User: The target is the resolvase/invertase-type recombinase catalytic domain-containing protein from Bacillota. Target sequence: MKKQKTEVVVYFPYGDKEKEKLVKNYCKNNDYKIVQIFRGSNDIDLDDIMWDKAIFKMYNTIIDLSKKHKIEKVILYELNDLNYGLHSQIAICEYMLQVDVIVETIKQGEYVLDFNFDSSLEIIS
The starting binder is a nanobody, numbered straight along the chain shown. Starting sequence: QVQLVESGGGLVQTGGSLRLSCAASGRTFSILTMGWFRQAPGKEREFVSSIFWLSGTTFYANSVKGRFTISRDNAKNTVYLQMNSLKAEDTAVYYCAAIVFFRPSIISPENYDYWGQGTQVTVSS

The two are predicted to dock like this:
């Protein structure tokens, strides 16, 4: 029987060709099959500046793709590439994990449930 | 689809403690994040604390860090807010809220899909 490759989606910041190369090479070296590529948007929705439309689209596309694929991971270089503050980066990882998708970063490794962030970080109220 | 009911508010002296509860019912399997917000007269509703439903990871507004503790009991679909060392500026209506649809920012009230009725907390000297 042929071994099926781990199916992944990838994300890198808008216009960041260096990180695009790094993420694609990482997937090649780990024998990951890239099902979909997402690039960060420079198009900010005026109604919700805390949203990156690419991240929202990525989550919903993963749900739709799961009808034909078993997407196992989102691959990116580092969590800061999600272009959100730390609490939002963790939320993205947590919500992906709730739909059985692991966020894996080249620089920081896989997000896991016991990942220890300092939850006392300042949040502007 | 999700109903939230707060309890535990009341009148307390400066330096005192209160414990708020928020019972969730309905389609609780869809909850991603539970949060507490508060609104003082003439002010905007502000973030107090949140907890991710899956992991139990918590975040706090800087103004309550070290004094308030959010926790959960998943068997009862209930979150709690333990409020210690209360100050006059903690006087507000406290609201429980839930994120059900994917939205990474946990501090923005507009990202929360369901809200409780609110419970009054009054801190007197």
């Amino acid at each position: 029987m042929k071994k099926q490759k781990t199916e992944v989606v990838v994300y890198f910041p808008y216009g960041d060709k260096e990180k695009e190369k790094l993420v694609k090479n990482y997937c090649k070296n780990n024998d990951y099959k890239i099902v979909q590529i997402f690039r960060g948007s420079n198009d900010i929705d005026l109604d919700d500046i805390m949203w990156d439309k690419a991240i929202f689209k990525m989550y919903n596309t993963i749900i739709d793709l799961s009808k034909k694929h078993k997407i196992e991971k989102v691959i990116l270089y580092e969590l800061n590439d999600l272009n959100y503050g730390l609490h939002s980066q963790i939320a993205i990882c947590e919500y992906m994990l709730q739909v059985d998708v692991i966020v894996e970063t080249i620089k920081q490794g896989e997000y896991v449930l016991d990942f220890n962030f300092d939850s006392s970080l300042e949040i502007i109220s | 689809q999700v109903q939230l009911v707060e309890s535990g508010g009341g009148l307390v002296q400066t330096g005192g403690s209160l414990r708020l509860s928020c019972a969730a019912s309905g389609r609780t399997f869809s909850i991603l994040t539970m949060g507490w917000f508060r609104q003082a007269p003439g002010k905007e509703r502000e973030f107090v604390s949140s907890i991710f439903w899956l992991s139990g990871t918590t975040f706090y507004a800087n103004s309550v860090k070290g004094r308030f503790t959010i926790s959960r009991d998943n068997a009862k679909n209930t979150v709690y807010l333990q409020m210690n060392s209360l100050k006059a500026e903690d006087t507000a209506v406290y609201y429980c809220a839930a994120i059900v649809f994917f939205r990474p920012s946990i501090i923005s009230p507009e990202n929360y899909d369901y809200w409780g009725q609110g419970t009054q907390v009054t801190v007197s000297s």
Structures and binding outcomes alike are computed here, with no experiment behind them. The first round puts Arg in place of Thr57, in the nanobody's second binding loop, CDR2. What does that do?

Reply: Predicted affinity rises with Thr57 to Arg, so the substitution is kept and becomes part of the template. Thr57 makes only slight contact with the target's Glu94. Arg57 forms a salt bridge with Glu94 and also lies against the target's Phe117. A positive charge facing a negative one is the likely reason. Elsewhere, the backbone of the binder's Pro104 gains a hydrogen bond to the target's Ser88, while the binder's Asn62 loses its contact with Glu122.

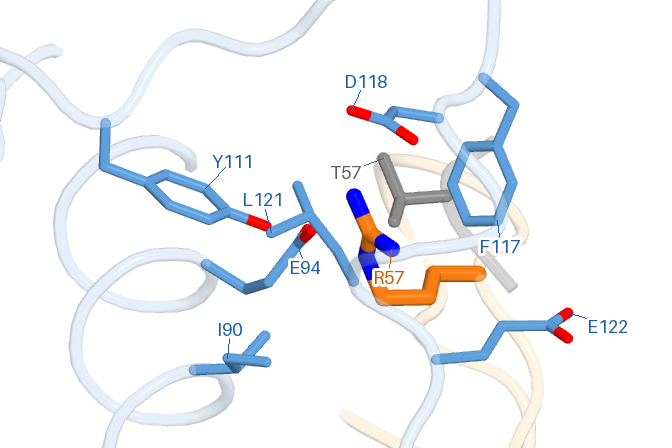
Thr57 to Arg, with the old side chain in gray, the new one in orange and target residues including Glu94 and Phe117 in blue. In every panel, a dashed line is a polar contact in that particular model; the text goes by what most predictions agree on, which may be fewer bonds.

User: The next round makes two substitutions at once: Leu54 to Ile in CDR2 and Ile106 to Val in CDR3, the third binding loop. How does the pair do?

Reply: The pair is predicted to bind more weakly, and the template stays as it was. Leu54 packs against the target's Leu97, Gln98 and Leu113, but Ile54 keeps only Gln98. Val106 still rests on the target's His87, as Ile106 does. The binder's Phe102 also loses contact with Met96, and the Pro104 backbone loses its hydrogen bond to Ser88. Lost greasy contact around position 54 may contribute, but this round can't divide the blame between the two changes.

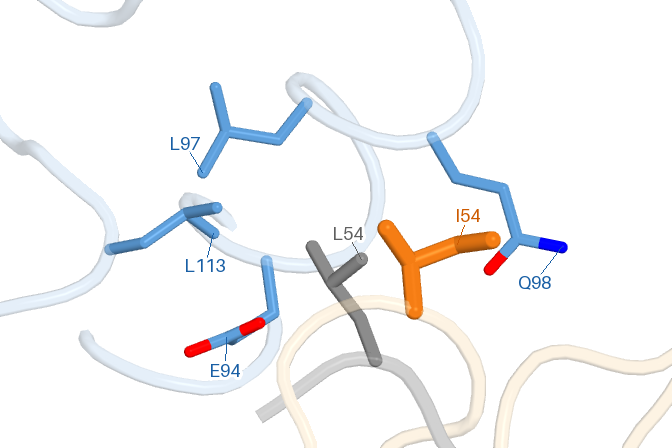
Leu54 to Ile, shown with the target's Glu94, Leu97, Gln98 and Leu113.

User: What happens when Ser105, in CDR3, becomes Glu?

Reply: Ser105 to Glu brings another rise in predicted affinity and joins Arg57 in the template. Ser105 only grazes the target's His87 and Ser88. Glu105 packs against the target's Tyr84 and makes a hydrogen bond to Ser88. The longer, polar side chain probably helps because it can reach partners that the short serine does not.

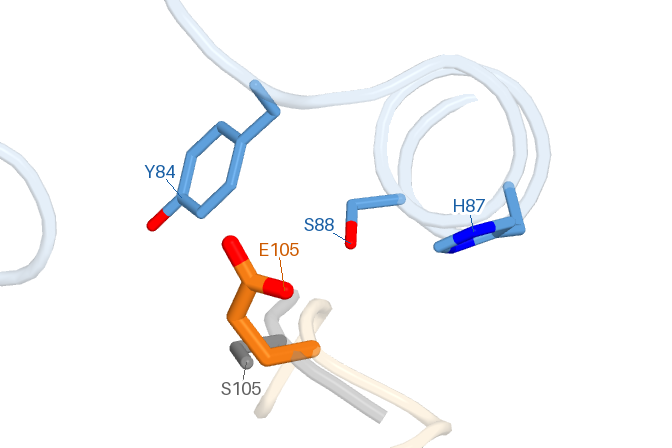
Ser105 to Glu, shown with the target's Tyr84, His87 and Ser88.

User: Now Phe52 in CDR2 is swapped for a larger aromatic, Trp. Does the target accommodate it?

Reply: Apparently not: predicted affinity falls sharply, and the template keeps Phe52. That phenylalanine packs on the target's Ile90, Ala91, Glu94 and Tyr95. For Trp52 the model finds no placement it can trust, so its contacts can't be compared. Trp's extra bulk may simply be too much for the space Phe fills.

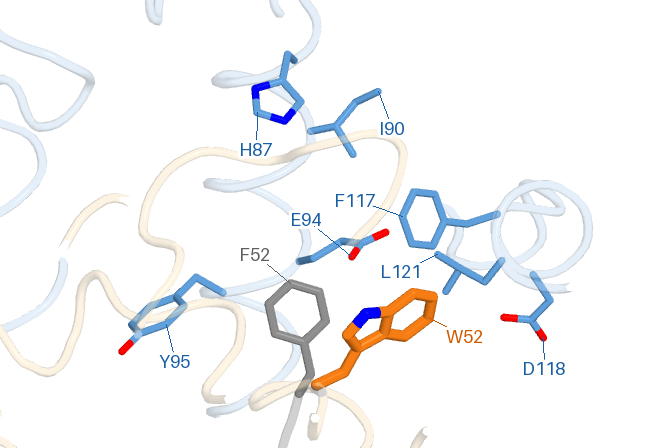
Phe52 to Trp, shown with nearby target residues including Ile90, Glu94 and Tyr95.

User: Another double substitution follows: Arg57 to Lys, which keeps the positive charge, and Phe102 to Ile in CDR3. What is the result?

Reply: This variant is predicted to bind far more weakly, so neither change is carried forward. In the template, Arg57 holds its salt bridge with the target's Glu94 and its side chain hydrogen-bonds to the backbone of Phe115. Phe102 sits among Ile55, Phe56, Tyr59, Ile92, Tyr95 and Met96 of the target. Neither replacement has a dependable modelled position. Losing the aromatic ring at 102 could matter, but the two effects are not separated here.

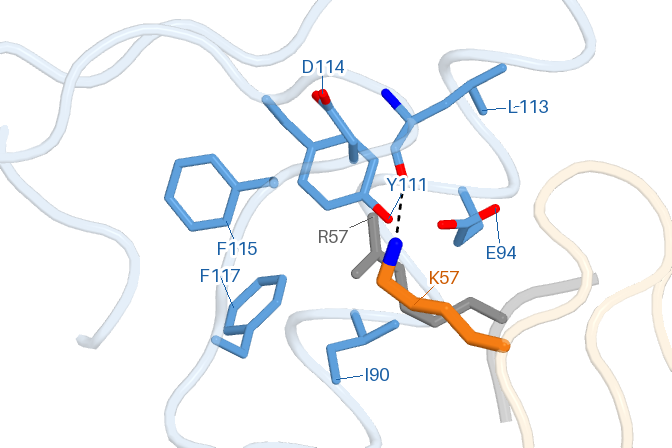
Arg57 to Lys, shown with target residues including Glu94, Asp114 and Phe115.

User: Trp53, also in CDR2, is changed to Met. How much does the target notice?

Reply: Enough that predicted affinity falls, and Trp53 stays in the template. The contacts say little about why: Trp53 makes only marginal contact with the target's Gln98, and Met53 has no lasting contact at all. The loss looks larger than so slight a touch would suggest, so the cause remains open.

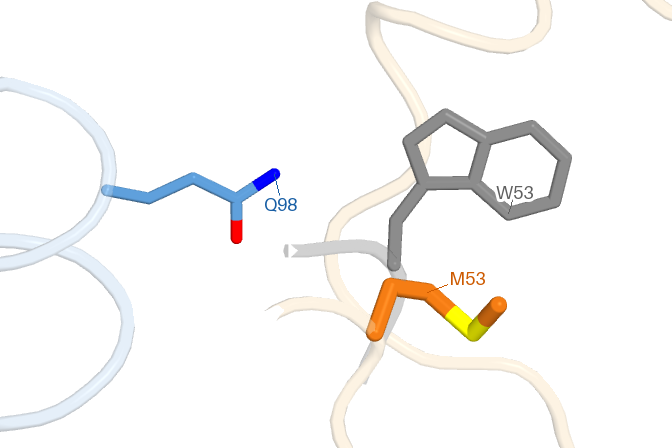
Trp53 to Met, shown with the target's Gln98.

User: Positions 57 and 102 change together again, this time both to Tyr. Phe102 to Tyr keeps an aromatic ring, while Arg57 to Tyr removes the charge. Where does that land?

Reply: Far below the template in predicted affinity, so Arg57 and Phe102 both remain. The model gives no reliable position for either tyrosine. Tyr57 cannot supply the positive charge that Arg57 offers Glu94, which is a plausible part of the loss. Whether the added hydroxyl at 102 also hurts can't be told from this pair.

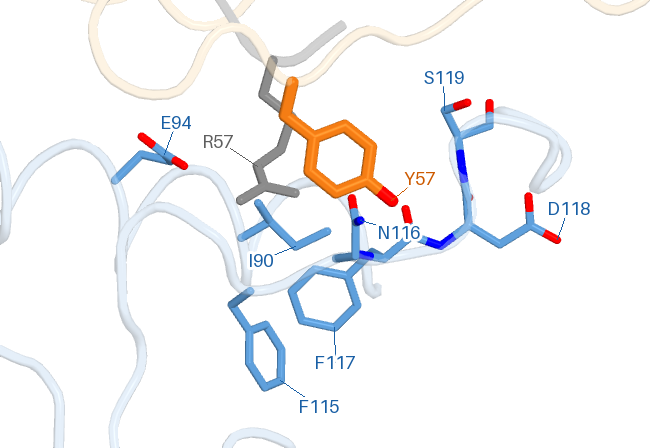
Arg57 to Tyr, shown with target residues including Ile90, Glu94 and Phe115.

User: Ile106 to Val has appeared only alongside another change. What does it do alone?

Reply: On its own it is predicted to bind more weakly, and Ile106 is retained. Ile106 packs on the target's His87, whereas Val106 has only light contact with His87, Ala91 and Tyr95. Arg57 also loses its hydrogen bond to the backbone of Phe115. Valine is one carbon shorter, which probably leaves this contact less well filled.

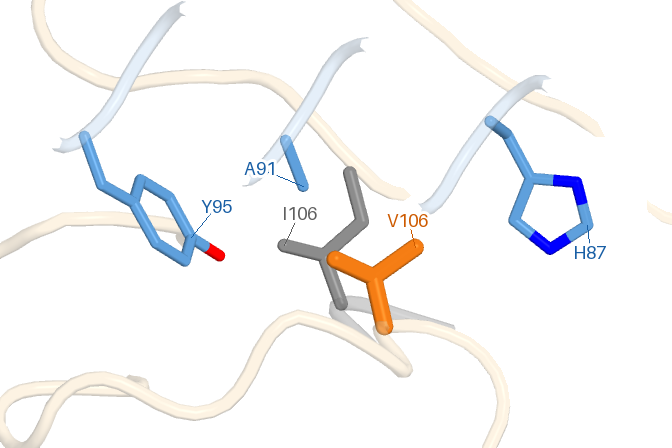
Ile106 to Val, shown with the target's His87, Ala91 and Tyr95.

User: And Arg57 alone, returned to the original Thr?

Reply: Predicted affinity falls, so the template keeps Arg57. Thr57 gives up both the salt bridge with the target's Glu94 and the hydrogen bond to the Phe115 backbone, keeping just a faint touch on Glu94. This agrees with the first round: the uncharged, shorter side chain likely cannot replace what arginine provides.

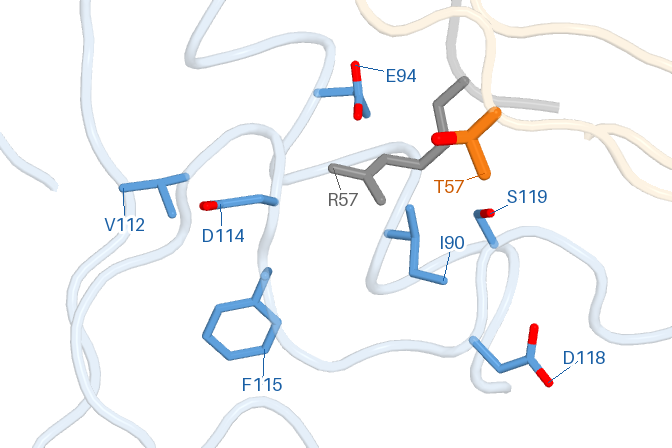
Arg57 to Thr, shown with target residues including Glu94, Asp114 and Phe115.

User: Phe102 also gets a round to itself, as Leu. Is a greasy side chain without a ring enough?

Reply: It is not, by this prediction: binding weakens greatly, and Phe102 stays. Leu102 keeps Tyr59 and Tyr95 and picks up the target's Trp51, but loses Ile55, Phe56, Ile92 and Met96. The binder's Phe47 and Phe59 both gain contact with Ile123, and Pro104 gains Trp51, yet these do not make up for it. Leucine's smaller, non-aromatic side chain probably fills the target's pocket less fully.

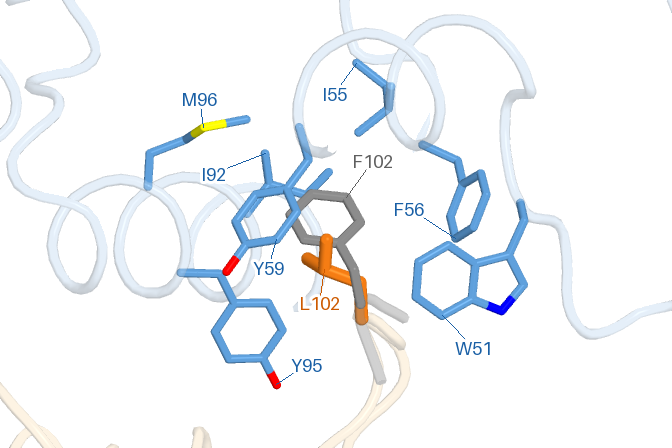
Phe102 to Leu, shown with target residues including Ile55, Phe56, Ile92 and Met96.

User: Back at position 52, Phe is replaced by Arg. Could a positive charge near Glu94 work here too?

Reply: The prediction says no, with a large fall in affinity, and Phe52 remains. The modelled position of Arg52 is too uncertain to read contacts from. Phe52 lies against Ile90 and Ala91 as well as Glu94 and Tyr95, and a long, charged side chain is likely a poor substitute on that partly greasy surface.

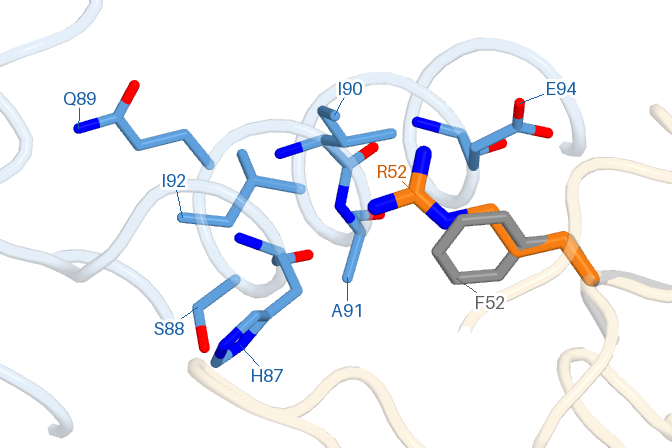
Phe52 to Arg, laid onto the earlier design's pose, with target residues including Ile90, Ala91 and Glu94.

User: Leu32, in the first binding loop, CDR1, is trimmed to Val. Is that a small matter?

Reply: No, the variant is predicted to bind much more weakly, and Leu32 is kept. Val32 still packs on the target's Tyr95 and even adds Gln98. The losses lie around it: the binder's Thr33 drops its hydrogen bond to Tyr95, Phe52 loses Tyr95, and Phe102 loses Ile92. New contacts from Arg103 and Pro104 do not compensate. The shorter side chain may unsettle its neighbours.

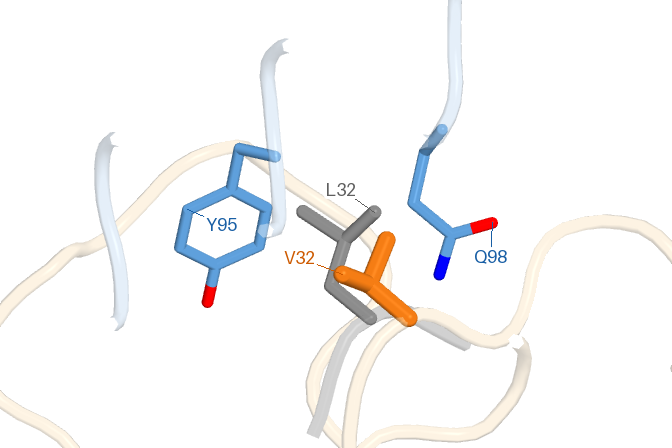
Leu32 to Val, shown with the target's Tyr95 and Gln98.

User: Next, Phe52 to Leu is paired with Ile107 to Asp in CDR3. What does the combination do?

Reply: Predicted affinity rises, and both substitutions enter the template. The contacts don't explain it well. Leu52 keeps Ala91 and Glu94 but gives up Ile90 and Tyr95, while Asp107 trades Ile107's packing on His87 for a weak touch on Ile124. Arg57 loses its bond to the Phe115 backbone, and Glu105 its bond to Ser88. The one listed gain is a hydrogen bond from the Arg103 backbone to Tyr95, which also appeared with Val32, a much weaker variant. Neither substitution can claim the credit alone.

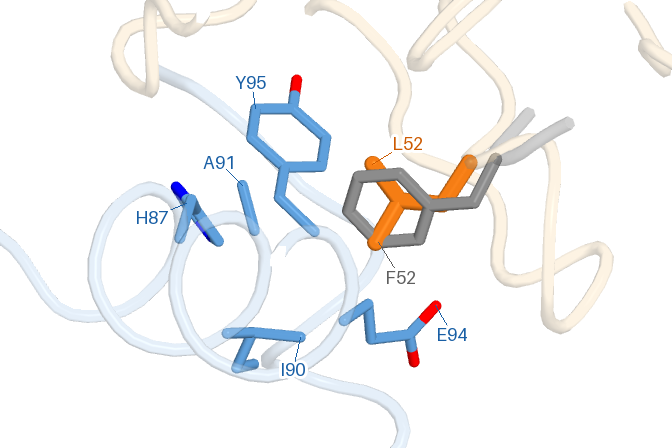
Phe52 to Leu, shown with the target's His87, Ile90, Ala91, Glu94 and Tyr95.

User: From that template, Leu52 becomes Tyr and Ser55, also in CDR2, becomes Lys. How does this pair fare?

Reply: It is predicted to bind far more weakly, and the template is unchanged. Leu52 packs on the target's Ala91 and Glu94, and Ser55 hydrogen-bonds to Glu94. Neither new side chain is placed with confidence. Two larger side chains may crowd this stretch, though the round can't show which one does the harm.

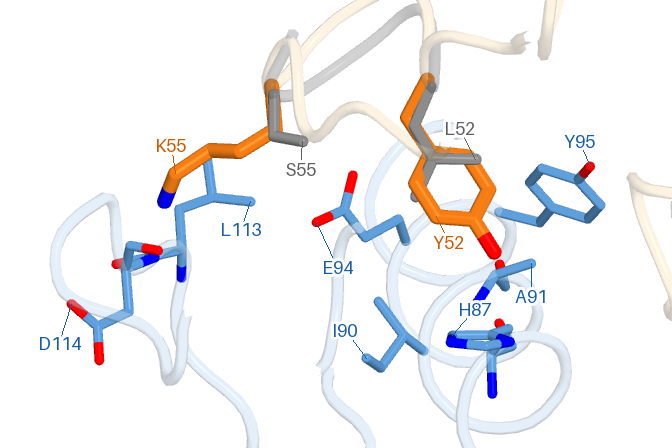
Leu52 to Tyr and Ser55 to Lys, laid onto the earlier design's pose, with target residues including Ala91, Glu94 and Leu113.

User: Leu54 is now cut back to Ala, with nothing else altered. What is lost?

Reply: A great deal of predicted affinity, so Leu54 stays. Leucine packs on the target's Leu97, Gln98 and Leu113, but alanine reaches only Gln98. The small side chain probably leaves the two target leucines uncovered.

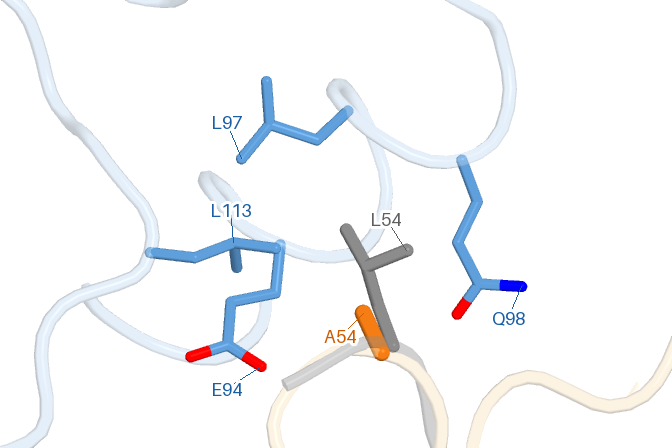
Leu54 to Ala, shown with the target's Glu94, Leu97, Gln98 and Leu113.

User: One more pair in CDR2: Leu52 to His and Thr58 to Lys. What is the verdict?

Reply: Predicted affinity drops steeply, and the template stands. Leu52 has its packing on Ala91 and Glu94 to lose, while Thr58 has no lasting contact with the target. The model can't place His52 or Lys58 reliably. A polar histidine may suit the site less well than leucine, but Lys58 could share the blame.

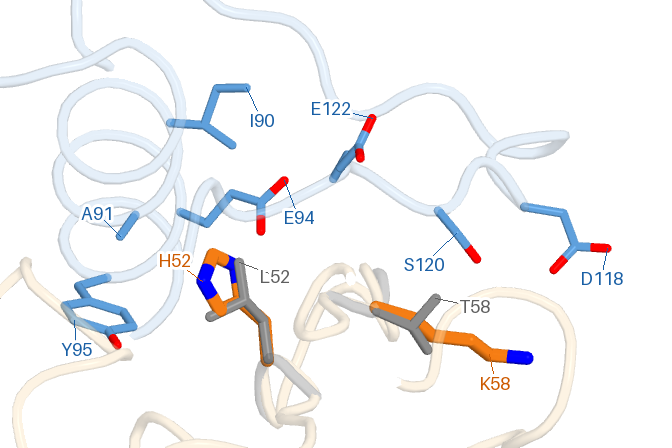
Leu52 to His and Thr58 to Lys, shown with target residues including Ala91, Glu94 and Asp118.

User: Which design comes out best, then?

Reply: The template from the Leu52 and Asp107 round, which carries Leu52, Arg57, Glu105 and Asp107. It is predicted to bind far more tightly than the starting nanobody, though its modelled interface earns only moderate confidence. Final sequence: QVQLVESGGGLVQTGGSLRLSCAASGRTFSILTMGWFRQAPGKEREFVSSILWLSGRTFYANSVKGRFTISRDNAKNTVYLQMNSLKAEDTAVYYCAAIVFFRPEIDSPENYDYWGQGTQVTVSS

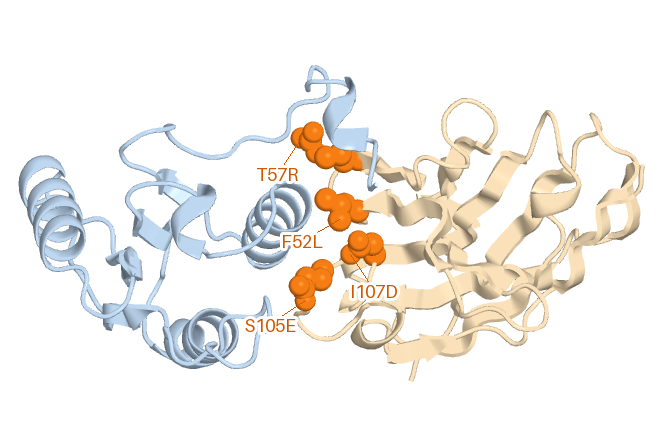
The whole final complex, with the target in pale blue, the binder in pale orange and the side chains that differ from the start as orange spheres.

User: What does this target want from a binder?

Reply: The predictions favor a greasy core with a few well-placed polar contacts around it. At 102, they favor Phe, set among the target's Ile55, Phe56, Tyr59, Ile92, Tyr95 and Met96. Leu alone is much worse there, and Ile and Tyr failed only in company with changes at 57. Leu54 should stay large enough to cover Leu97 and Leu113, and Leu32 and Ile106 are best left untrimmed.

At 57, Arg is favored for its salt bridge with Glu94. Thr is weaker, while Lys and Tyr were never tested apart from changes at 102. Glu105 is favored too, with Tyr84 as its contact in the final model.

Position 52 accepts Phe or Leu. Trp and Arg are strongly disfavored, and Tyr and His did badly alongside other changes. Leu52 and Asp107 arrived together, so their separate value is unknown. Trp53 is worth keeping, though its contacts don't show why. Lys at 55 or 58 remains unresolved, since each was tried only with a change at 52.